# Minibinder designs against 3-oxoacyl-[acyl-carrier-protein] reductase

The target is 3-oxoacyl-[acyl-carrier-protein] reductase from leotiomyceta.

Target sequence: MSKVWLITGCSSGFGREIALAAARRGDTVVATARNVSKIEDLEKLGLRIINKRLDVLDSGEQIKETIADVVRTVGRIDILVNNAGYILEGAIEECSTDEVQKCFATNVFSQLTVIRAVAPYMRAQGSGTIANLGSIGGWHGSPSMGVYCATKAAIAMHTEALKGELAPFGIDVTCIEPGYFRTNFLTSGNRTIAQHRIPELSSTTDQAKGLLDAYNKKQPGDPVKGAALIVQALTKSGVCEGRELPMRLPLGKDAIRFINEDLRRNKQVLDEWEAIVSSTNCDDAE

Starting binder, the first template: SNDDLFEGLPFQSLLDNFRFYFNMFELFLEWMEDHPEEVTDKDVKVVDNLVRILKKLLSLMTDKELKKIQYEVKKFQEAFERYQEFMRKR

Structure prediction before any mutation:
Amino acid sequence: MSKVWLITGCSSGFGREIALAAARRGDTVVATARNVSKIEDLEKLGLRIINKRLDVLDSGEQIKETIADVVRTVGRIDILVNNAGYILEGAIEECSTDEVQKCFATNVFSQLTVIRAVAPYMRAQGSGTIANLGSIGGWHGSPSMGVYCATKAAIAMHTEALKGELAPFGIDVTCIEPGYFRTNFLTSGNRTIAQHRIPELSSTTDQAKGLLDAYNKKQPGDPVKGAALIVQALTKSGVCEGRELPMRLPLGKDAIRFINEDLRRNKQVLDEWEAIVSSTNCDDAE
Amino acid sequence: SNDDLFEGLPFQSLLDNFRFYFNMFELFLEWMEDHPEEVTDKDVKVVDNLVRILKKLLSLMTDKELKKIQYEVKKFQEAFERYQEFMRKR
Repeated sequence: MSKVWLITGCSSGFGREIALAAARRGDTVVATARNVSKIEDLEKLGLRIINKRLDVLDSGEQIKETIADVVRTVGRIDILVNNAGYILEGAIEECSTDEVQKCFATNVFSQLTVIRAVAPYMRAQGSGTIANLGSIGGWHGSPSMGVYCATKAAIAMHTEALKGELAPFGIDVTCIEPGYFRTNFLTSGNRTIAQHRIPELSSTTDQAKGLLDAYNKKQPGDPVKGAALIVQALTKSGVCEGRELPMRLPLGKDAIRFINEDLRRNKQVLDEWEAIVSSTNCDDAE
Repeated sequence: SNDDLFEGLPFQSLLDNFRFYFNMFELFLEWMEDHPEEVTDKDVKVVDNLVRILKKLLSLMTDKELKKIQYEVKKFQEAFERYQEFMRKR
């Protein structure tokens, strides 16, 4: 049965590739971007793609109105993909309040606003799937990527809560956590760099920036293959037939390695500290 | 100059640095192994610098400290052997 998709951030990267992969299997895709001129070509492909303007930073009322218009146009929303986001690069101390607030508004709060507008329709349907784009950065904070990593950790946490809340209504929820994919995401013009520099931190921040710059265009992940797998996972088709969505779905061989190392290190901390941190119970608790 | 950055750091700080640079070393090494024909001298300089930093960090740890992180040391030795084999074939 064909599905109706709503996807944020379709001008490039995963948003664009997921829209293409979904439409090529015969689904209807509402592809969105804050600037629809950047996705005009999608409607010209002879696929069931409908472009809509959606700036995820618009007011909650504006987003609610846009979603109502989408439902009037296509009848339903079966799959929501919250993909819009960006990287803020800089040490935690170098990122201004305004820079941090914008990164959280774009990466985290916008997902919640879109979900609030879409979830009532999915509950009325008794069906739906919500996929929130996280990152392996949500597992471990890296120097000069701390604010970005914090946003991706927040996405993982609100996704886990939402999965439990929406399960009674037949709605699946997952956080997709890509590793390094060869998109323009690491291109220097697409990373927002904190304006304030702290010279005492430069030995670390210059090294981190230099390594990210050098790694650009070397990422192992193929965004076309990644999008195809995401579509199969969310529609339970192809290699994902018969598989239930986990709360957090890693994507990429490097993602598997990164997460396994993070789990090993955290397990070591738990084993080492267990007796000490278990000593704080009240006297009347065991 | 950056080598002096690590002098006098406590063990946990040396280990935190080691884990960060080792992750980067693995990412670059995997790319080099997958795309040997695209590797330039500039890429080799990046990886050589990562190896130098990693060796320096280990050299600042005591034998007792190194025994505590045998897993990390073994993983570095395995990756470094892969890098040496890659460079030998290049």

All structures and binding outcomes here are computed predictions, not laboratory measurements.

## Design 1

Y to F at position 21, E to K at 26, H to Y at 35 and D to Q at 43 on the binder: predicted binding falls sharply against the template. No reliable complex emerges. In the template, E26 and D43 form salt bridges with target R257 and K218, so removing both acids is a plausible cause.

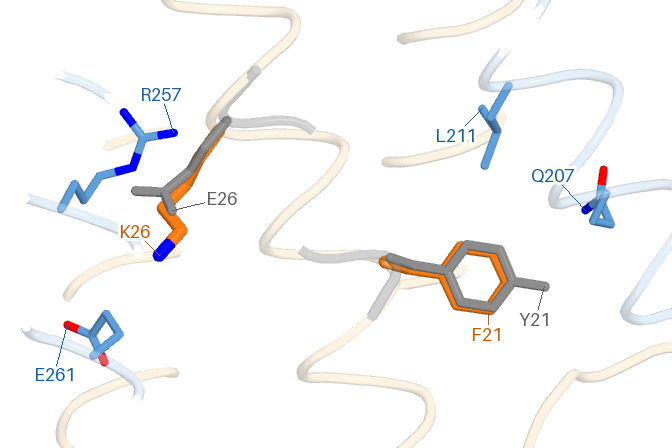
Y to F at 21 and E to K at 26, overlaid on the template's pose near target L211 and R257, with old side chains gray, new ones orange and target residues blue. Throughout, dashed lines are the polar contacts of just the one model drawn; some don't hold up in repeat predictions, and the text doesn't count them.

## Design 2

Introducing R to F at position 19 and E to D at 30 is predicted to raise binding. In the binder's second helix, R19 sits close to the positive target residues R264 and R265. F19 still rests against R265 and probably relieves that repulsion, while D30 keeps the salt bridge to target R257. This design becomes the template.

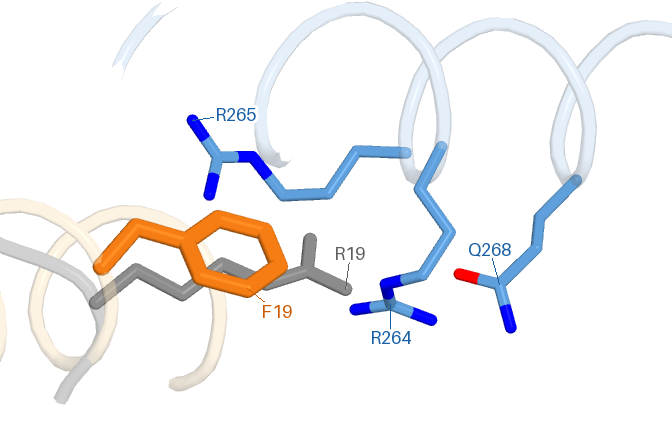
R to F at 19, beside target R264, R265 and Q268.

## Design 3

P to D at position 10, E to Q at 26 and L to A at 60 leave predicted binding about as it is. Positions 10 and 60 make no lasting target contact. Q26 trades the salt bridge with target R257 for a hydrogen bond to target E261, which binder Y71 releases. The charge at 26 thus appears dispensable. The template is retained.

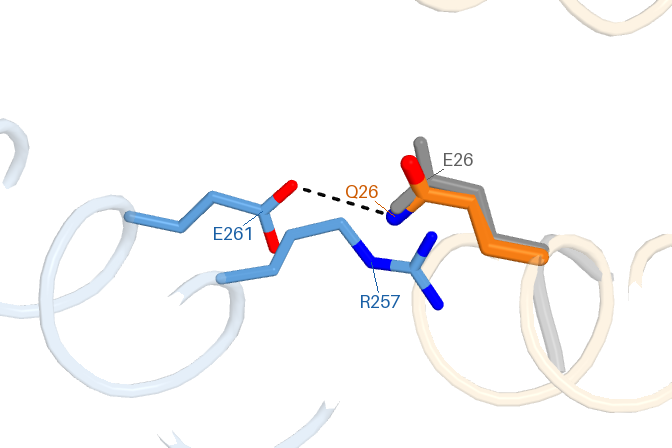
E to Q at 26, with target R257 and E261.

## Design 4

After L to H at position 5, E to D at 26, F to W at 28 and Y to R at 71, the computed affinity is lower. D26 keeps its salt bridge to target R257 but loses the packing, and W28 preserves the old contacts. R71, in the fourth helix, pairs with target E261 but approaches target R264, where repulsion may offset the gain. The mutations are dropped.

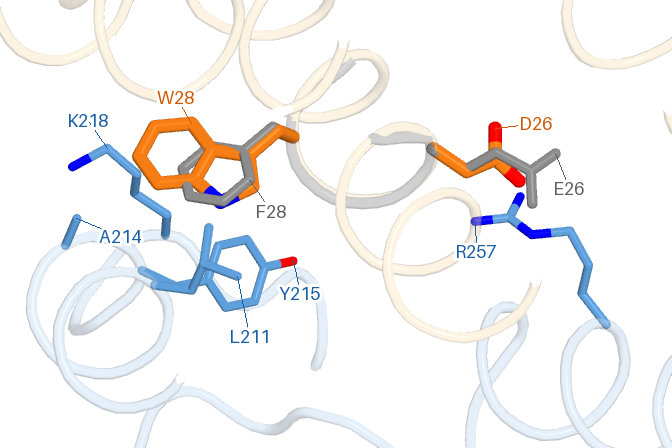
F to W at 28 and E to D at 26, near target A214, Y215, K218 and R257.

## Design 5

In the template, D to E at position 30, D to K at 43 and V to S at 46 appear strongly unfavorable to predicted binding. The binder has no dependable placement. K43, in the third helix, puts a positive charge where an acid paired with target K218, a likely source of repulsion. The template stands.

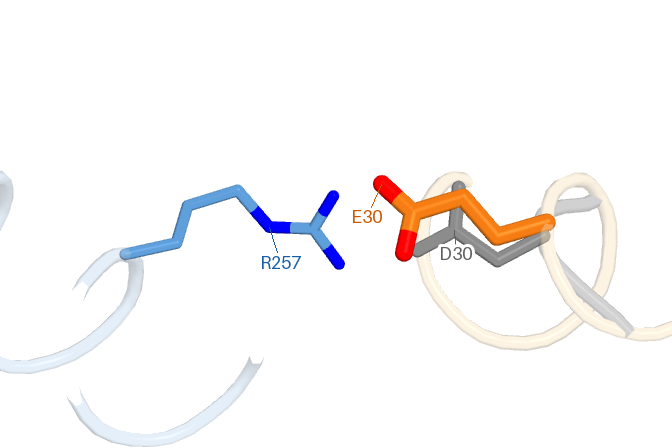
D to E at 30, overlaid on the template's pose beside target R257.

## Design 6

M to L at position 24, F to Y at 28, D to E at 30 and I to M at 53: modelled binding is far below the template's. The mutated residues keep their partners, although binder F20 loses target L211. These modest contact changes do not explain so large a drop. No mutation is kept.

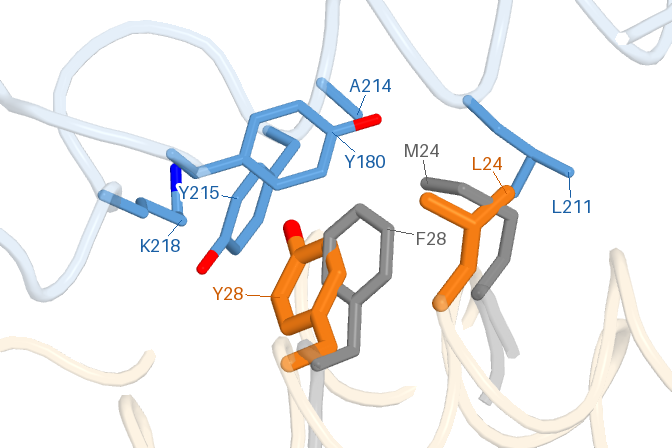
F to Y at 28 and M to L at 24, near target L211, A214, Y215 and K218.

## Design 7

Introducing F to V at position 20, F to V at 28, W to Q at 31 and Y to D at 71 is expected to lower binding greatly. The complex cannot be modelled with confidence. The original rings cover target surface around P143, Y215, K218 and R264, and the smaller or polar replacements probably bury too little of it. The template is unchanged.

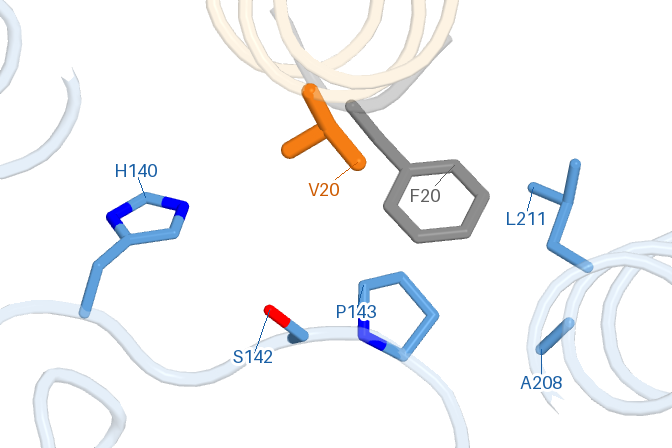
F to V at 20, near target S142, P143, A208 and L211.

## Design 8

N to D at position 2, M to F at 24, E to M at 26 and L to V at 27 greatly weaken predicted binding. F24 gains target L212, but the shorter V27 loses target Y180, and M26 cannot form a salt bridge with target R257. Binder Y71 also leaves target E261. The losses seem to dominate, and the design is set aside.

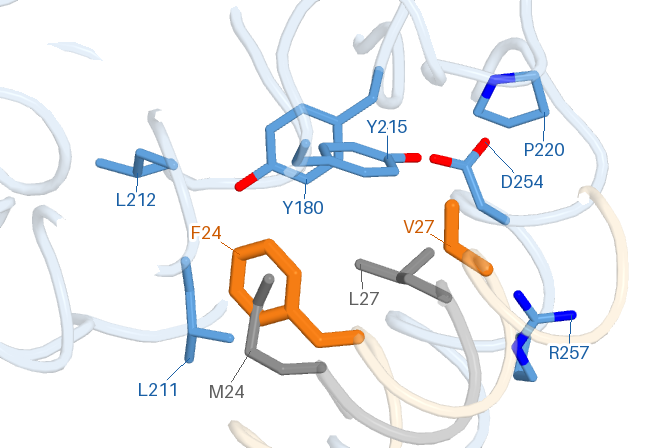
L to V at 27 and M to F at 24, near target Y180, L211, L212 and Y215.

## Design 9

After L to Y at position 5, E to Y at 26, F to Y at 28 and D to Y at 30, the predicted affinity is much lower. Y5 adds a hydrogen bond to target Q207, but Y28 loses target A214. With no acid at 26 or 30, the salt bridges to target R257 disappear, probably at considerable cost. The template stays.

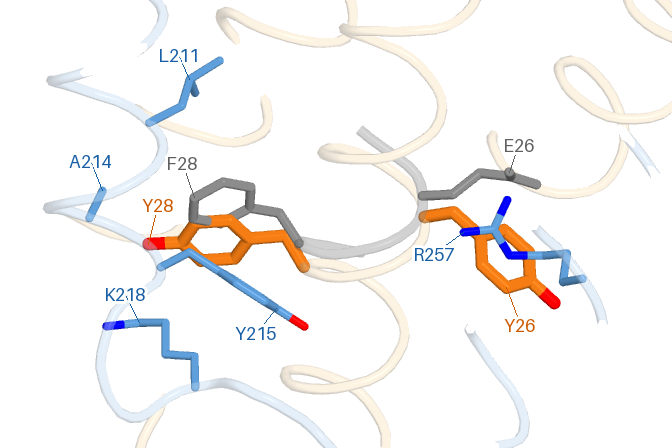
F to Y at 28 and E to Y at 26, near target Y215, K218 and R257.

## Design 10

The combination of M to W at position 24, E to Q at 26 and W to F at 31 seems favorable to predicted binding. M24 lies against target L211, whereas the broad W24 ring also reaches L212 and Y215. F31 stays on target K218, and Q26 again bonds to target E261. Since Q26 appears in the neutral design 3, fuller burial at 24 is the likelier source of the gain. This design is the new template.

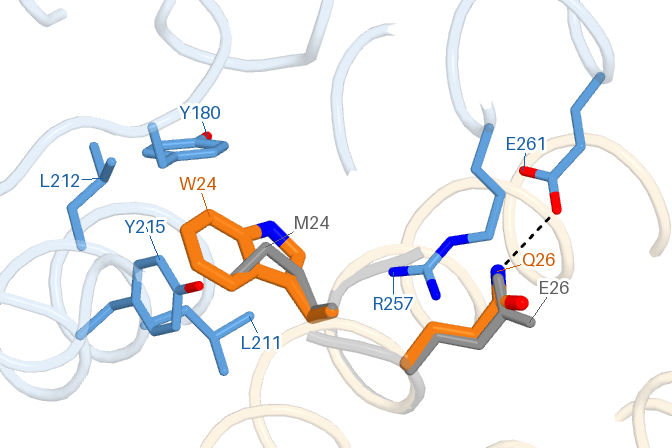
M to W at 24 and E to Q at 26, with target L211, L212, Y215, R257 and E261.

## Design 11

L to Q at position 5, D to E at 16, F to Y at 20 and E to D at 72: predicted binding is up on the template. Q5, in the first helix, hydrogen-bonds to target S203, and the longer E16 reaches target H140 for another hydrogen bond. Y20 shifts away from target A208 and L211 to lie along the loop at S142 and P143. D72 keeps the salt bridge to target R264. No mutation can be credited alone, and all pass into the template.

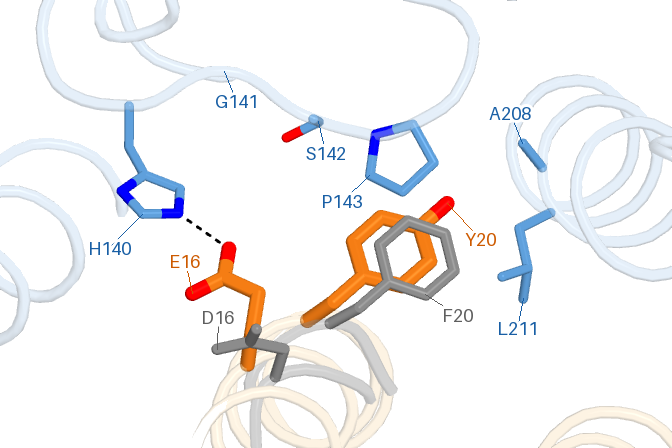
F to Y at 20 and D to E at 16, beside target H140, S142 and P143.

## Design 12

Introducing Y to L at position 20, N to R at 23 and F to I at 28 is predicted to reduce binding steeply. L20 loses target S142, and I28 loses target A214 and K218, suggesting that these aliphatic chains cover less than rings do. R23 pairs with target D262 but sits near the positive R265, and binder E16 loses its hydrogen bond to target H140. The template is retained.

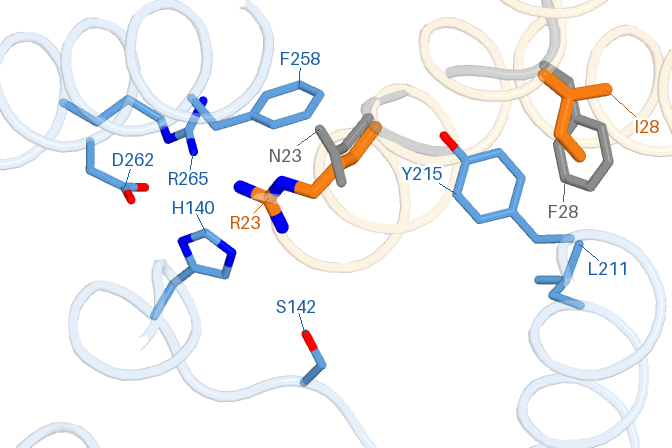
N to R at 23 and F to I at 28, near target Y215, F258, D262 and R265.

## Design 13

F to Q at position 19 and W to R at 24 markedly weaken computed binding. Q19 adds a hydrogen bond to target R265. However, of the target pocket formed by Y180, L211, L212 and Y215, R24 retains only L211. A charged chain probably suits this hydrophobic site poorly. Neither mutation is kept.

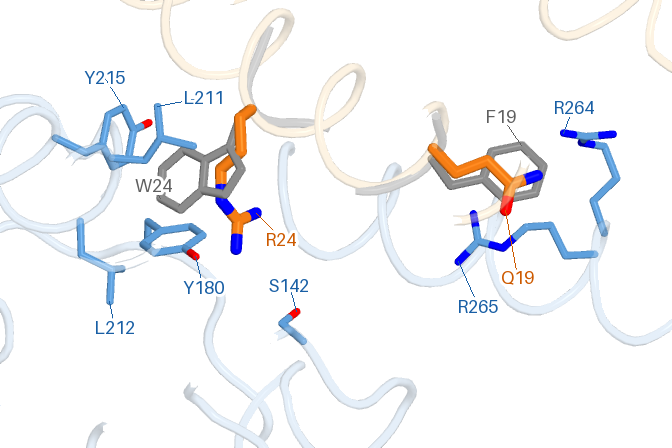
W to R at 24 and F to Q at 19, near target Y180, L211, L212, Y215 and R265.

## Design 14

After Q to Y at position 5, F to I at 28, D to E at 43 and Y to I at 71, the modelled affinity is far lower. Y5 loses the hydrogen bond to target S203, and I28 only grazes the target helix that F28 covers. E43 and I71 keep target K218 and R264, respectively, so positions 5 and 28 are the likelier causes. The template stands.

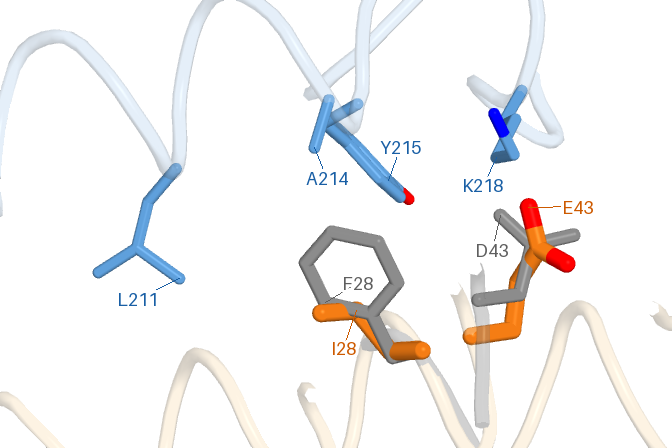
F to I at 28 and D to E at 43, near target A214, Y215 and K218.

## Design 15

Placed in the template, Q to M at position 5, E to L at 16, D to R at 30 and F to L at 31 look highly unfavorable to predicted binding. The nonpolar M5 and L16 give up the hydrogen bonds to target S203 and H140. R30 replaces the salt bridge to target R257 with a like-charge approach, which probably adds to the loss. The design is discarded.

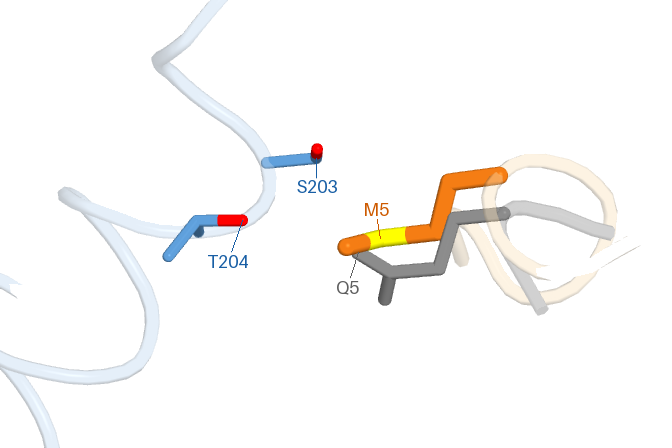
Q to M at 5, beside target S203 and T204.

## Design 16

E to A at position 16 and W to P at 24: predicted binding is well below the template's. A16 no longer reaches target H140, and P24 touches only L211 in the target pocket. Proline also lacks a backbone amide hydrogen and may distort the second helix. The template is unchanged.

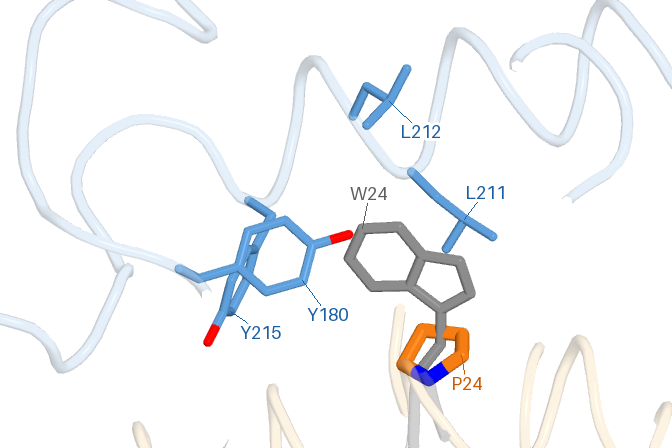
W to P at 24, near target Y180, L211, L212 and Y215.

## Design 17

Introducing H to R at position 35, K to E at 68 and D to E at 72 is expected to leave binding roughly intact. R35, in a loop, hydrogen-bonds to the target backbone at K217 and K218 but lies near the positive R182. E68 loses the salt bridge to target E272, while E72 keeps target R264. Gains and losses may cancel, and the template is retained.

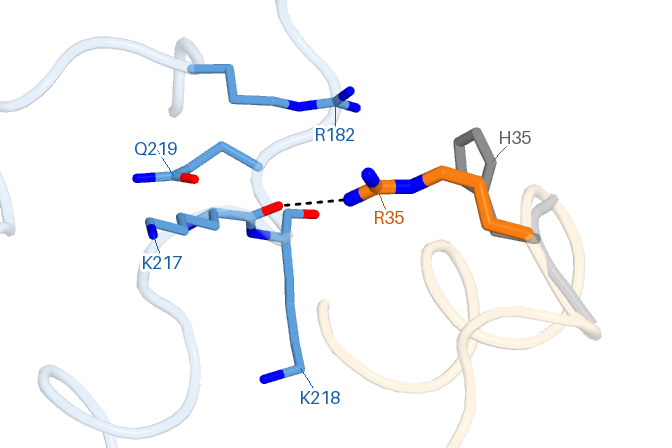
H to R at 35, near target R182, K217 and K218.

## Final design

The best binder overall is design 11, which also carries the mutations of designs 2 and 10. Its predicted binding is far better than the starting binder's, and its interface is modelled with confidence.

Final sequence: SNDDQFEGLPFQSLLENFFYYFNWFQLFLDFMEDHPEEVTDKDVKVVDNLVRILKKLLSLMTDKELKKIQYDVKKFQEAFERYQEFMRKR

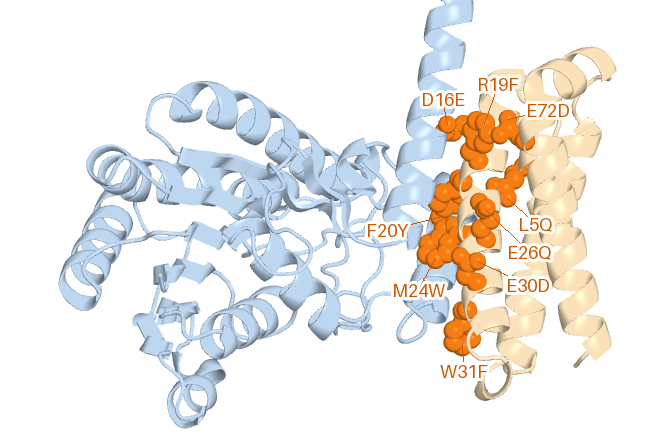
The final complex, with the target pale blue, the binder pale orange and side chains that differ from the start as orange spheres.

## What the predictions favor

Because mutations come in groups, these preferences are inferences. The binder's second helix carries most of the interface. The predictions favor W24 in the target pocket of Y180, L211, L212 and Y215, flanked by L27 and F28. Every design that replaces F28 fares worse, even with another ring. Aromatic residues also suit binder positions 19, 20 and 31, against target R265, P143 and K218, respectively.

Around this core, the predictions favor acids facing the target's positive residues: D30 for R257, D43 for K218, and D or E at 72 for R264. Binder position 26 can be a neutral glutamine while D30 remains. Binder Q5 and E16 supply hydrogen bonds to target S203 and H140.

The changes to avoid are positive charges at binder positions 19, 26, 30 and 43, arginine or proline at 24, and smaller aliphatic side chains at 20, 27 and 28.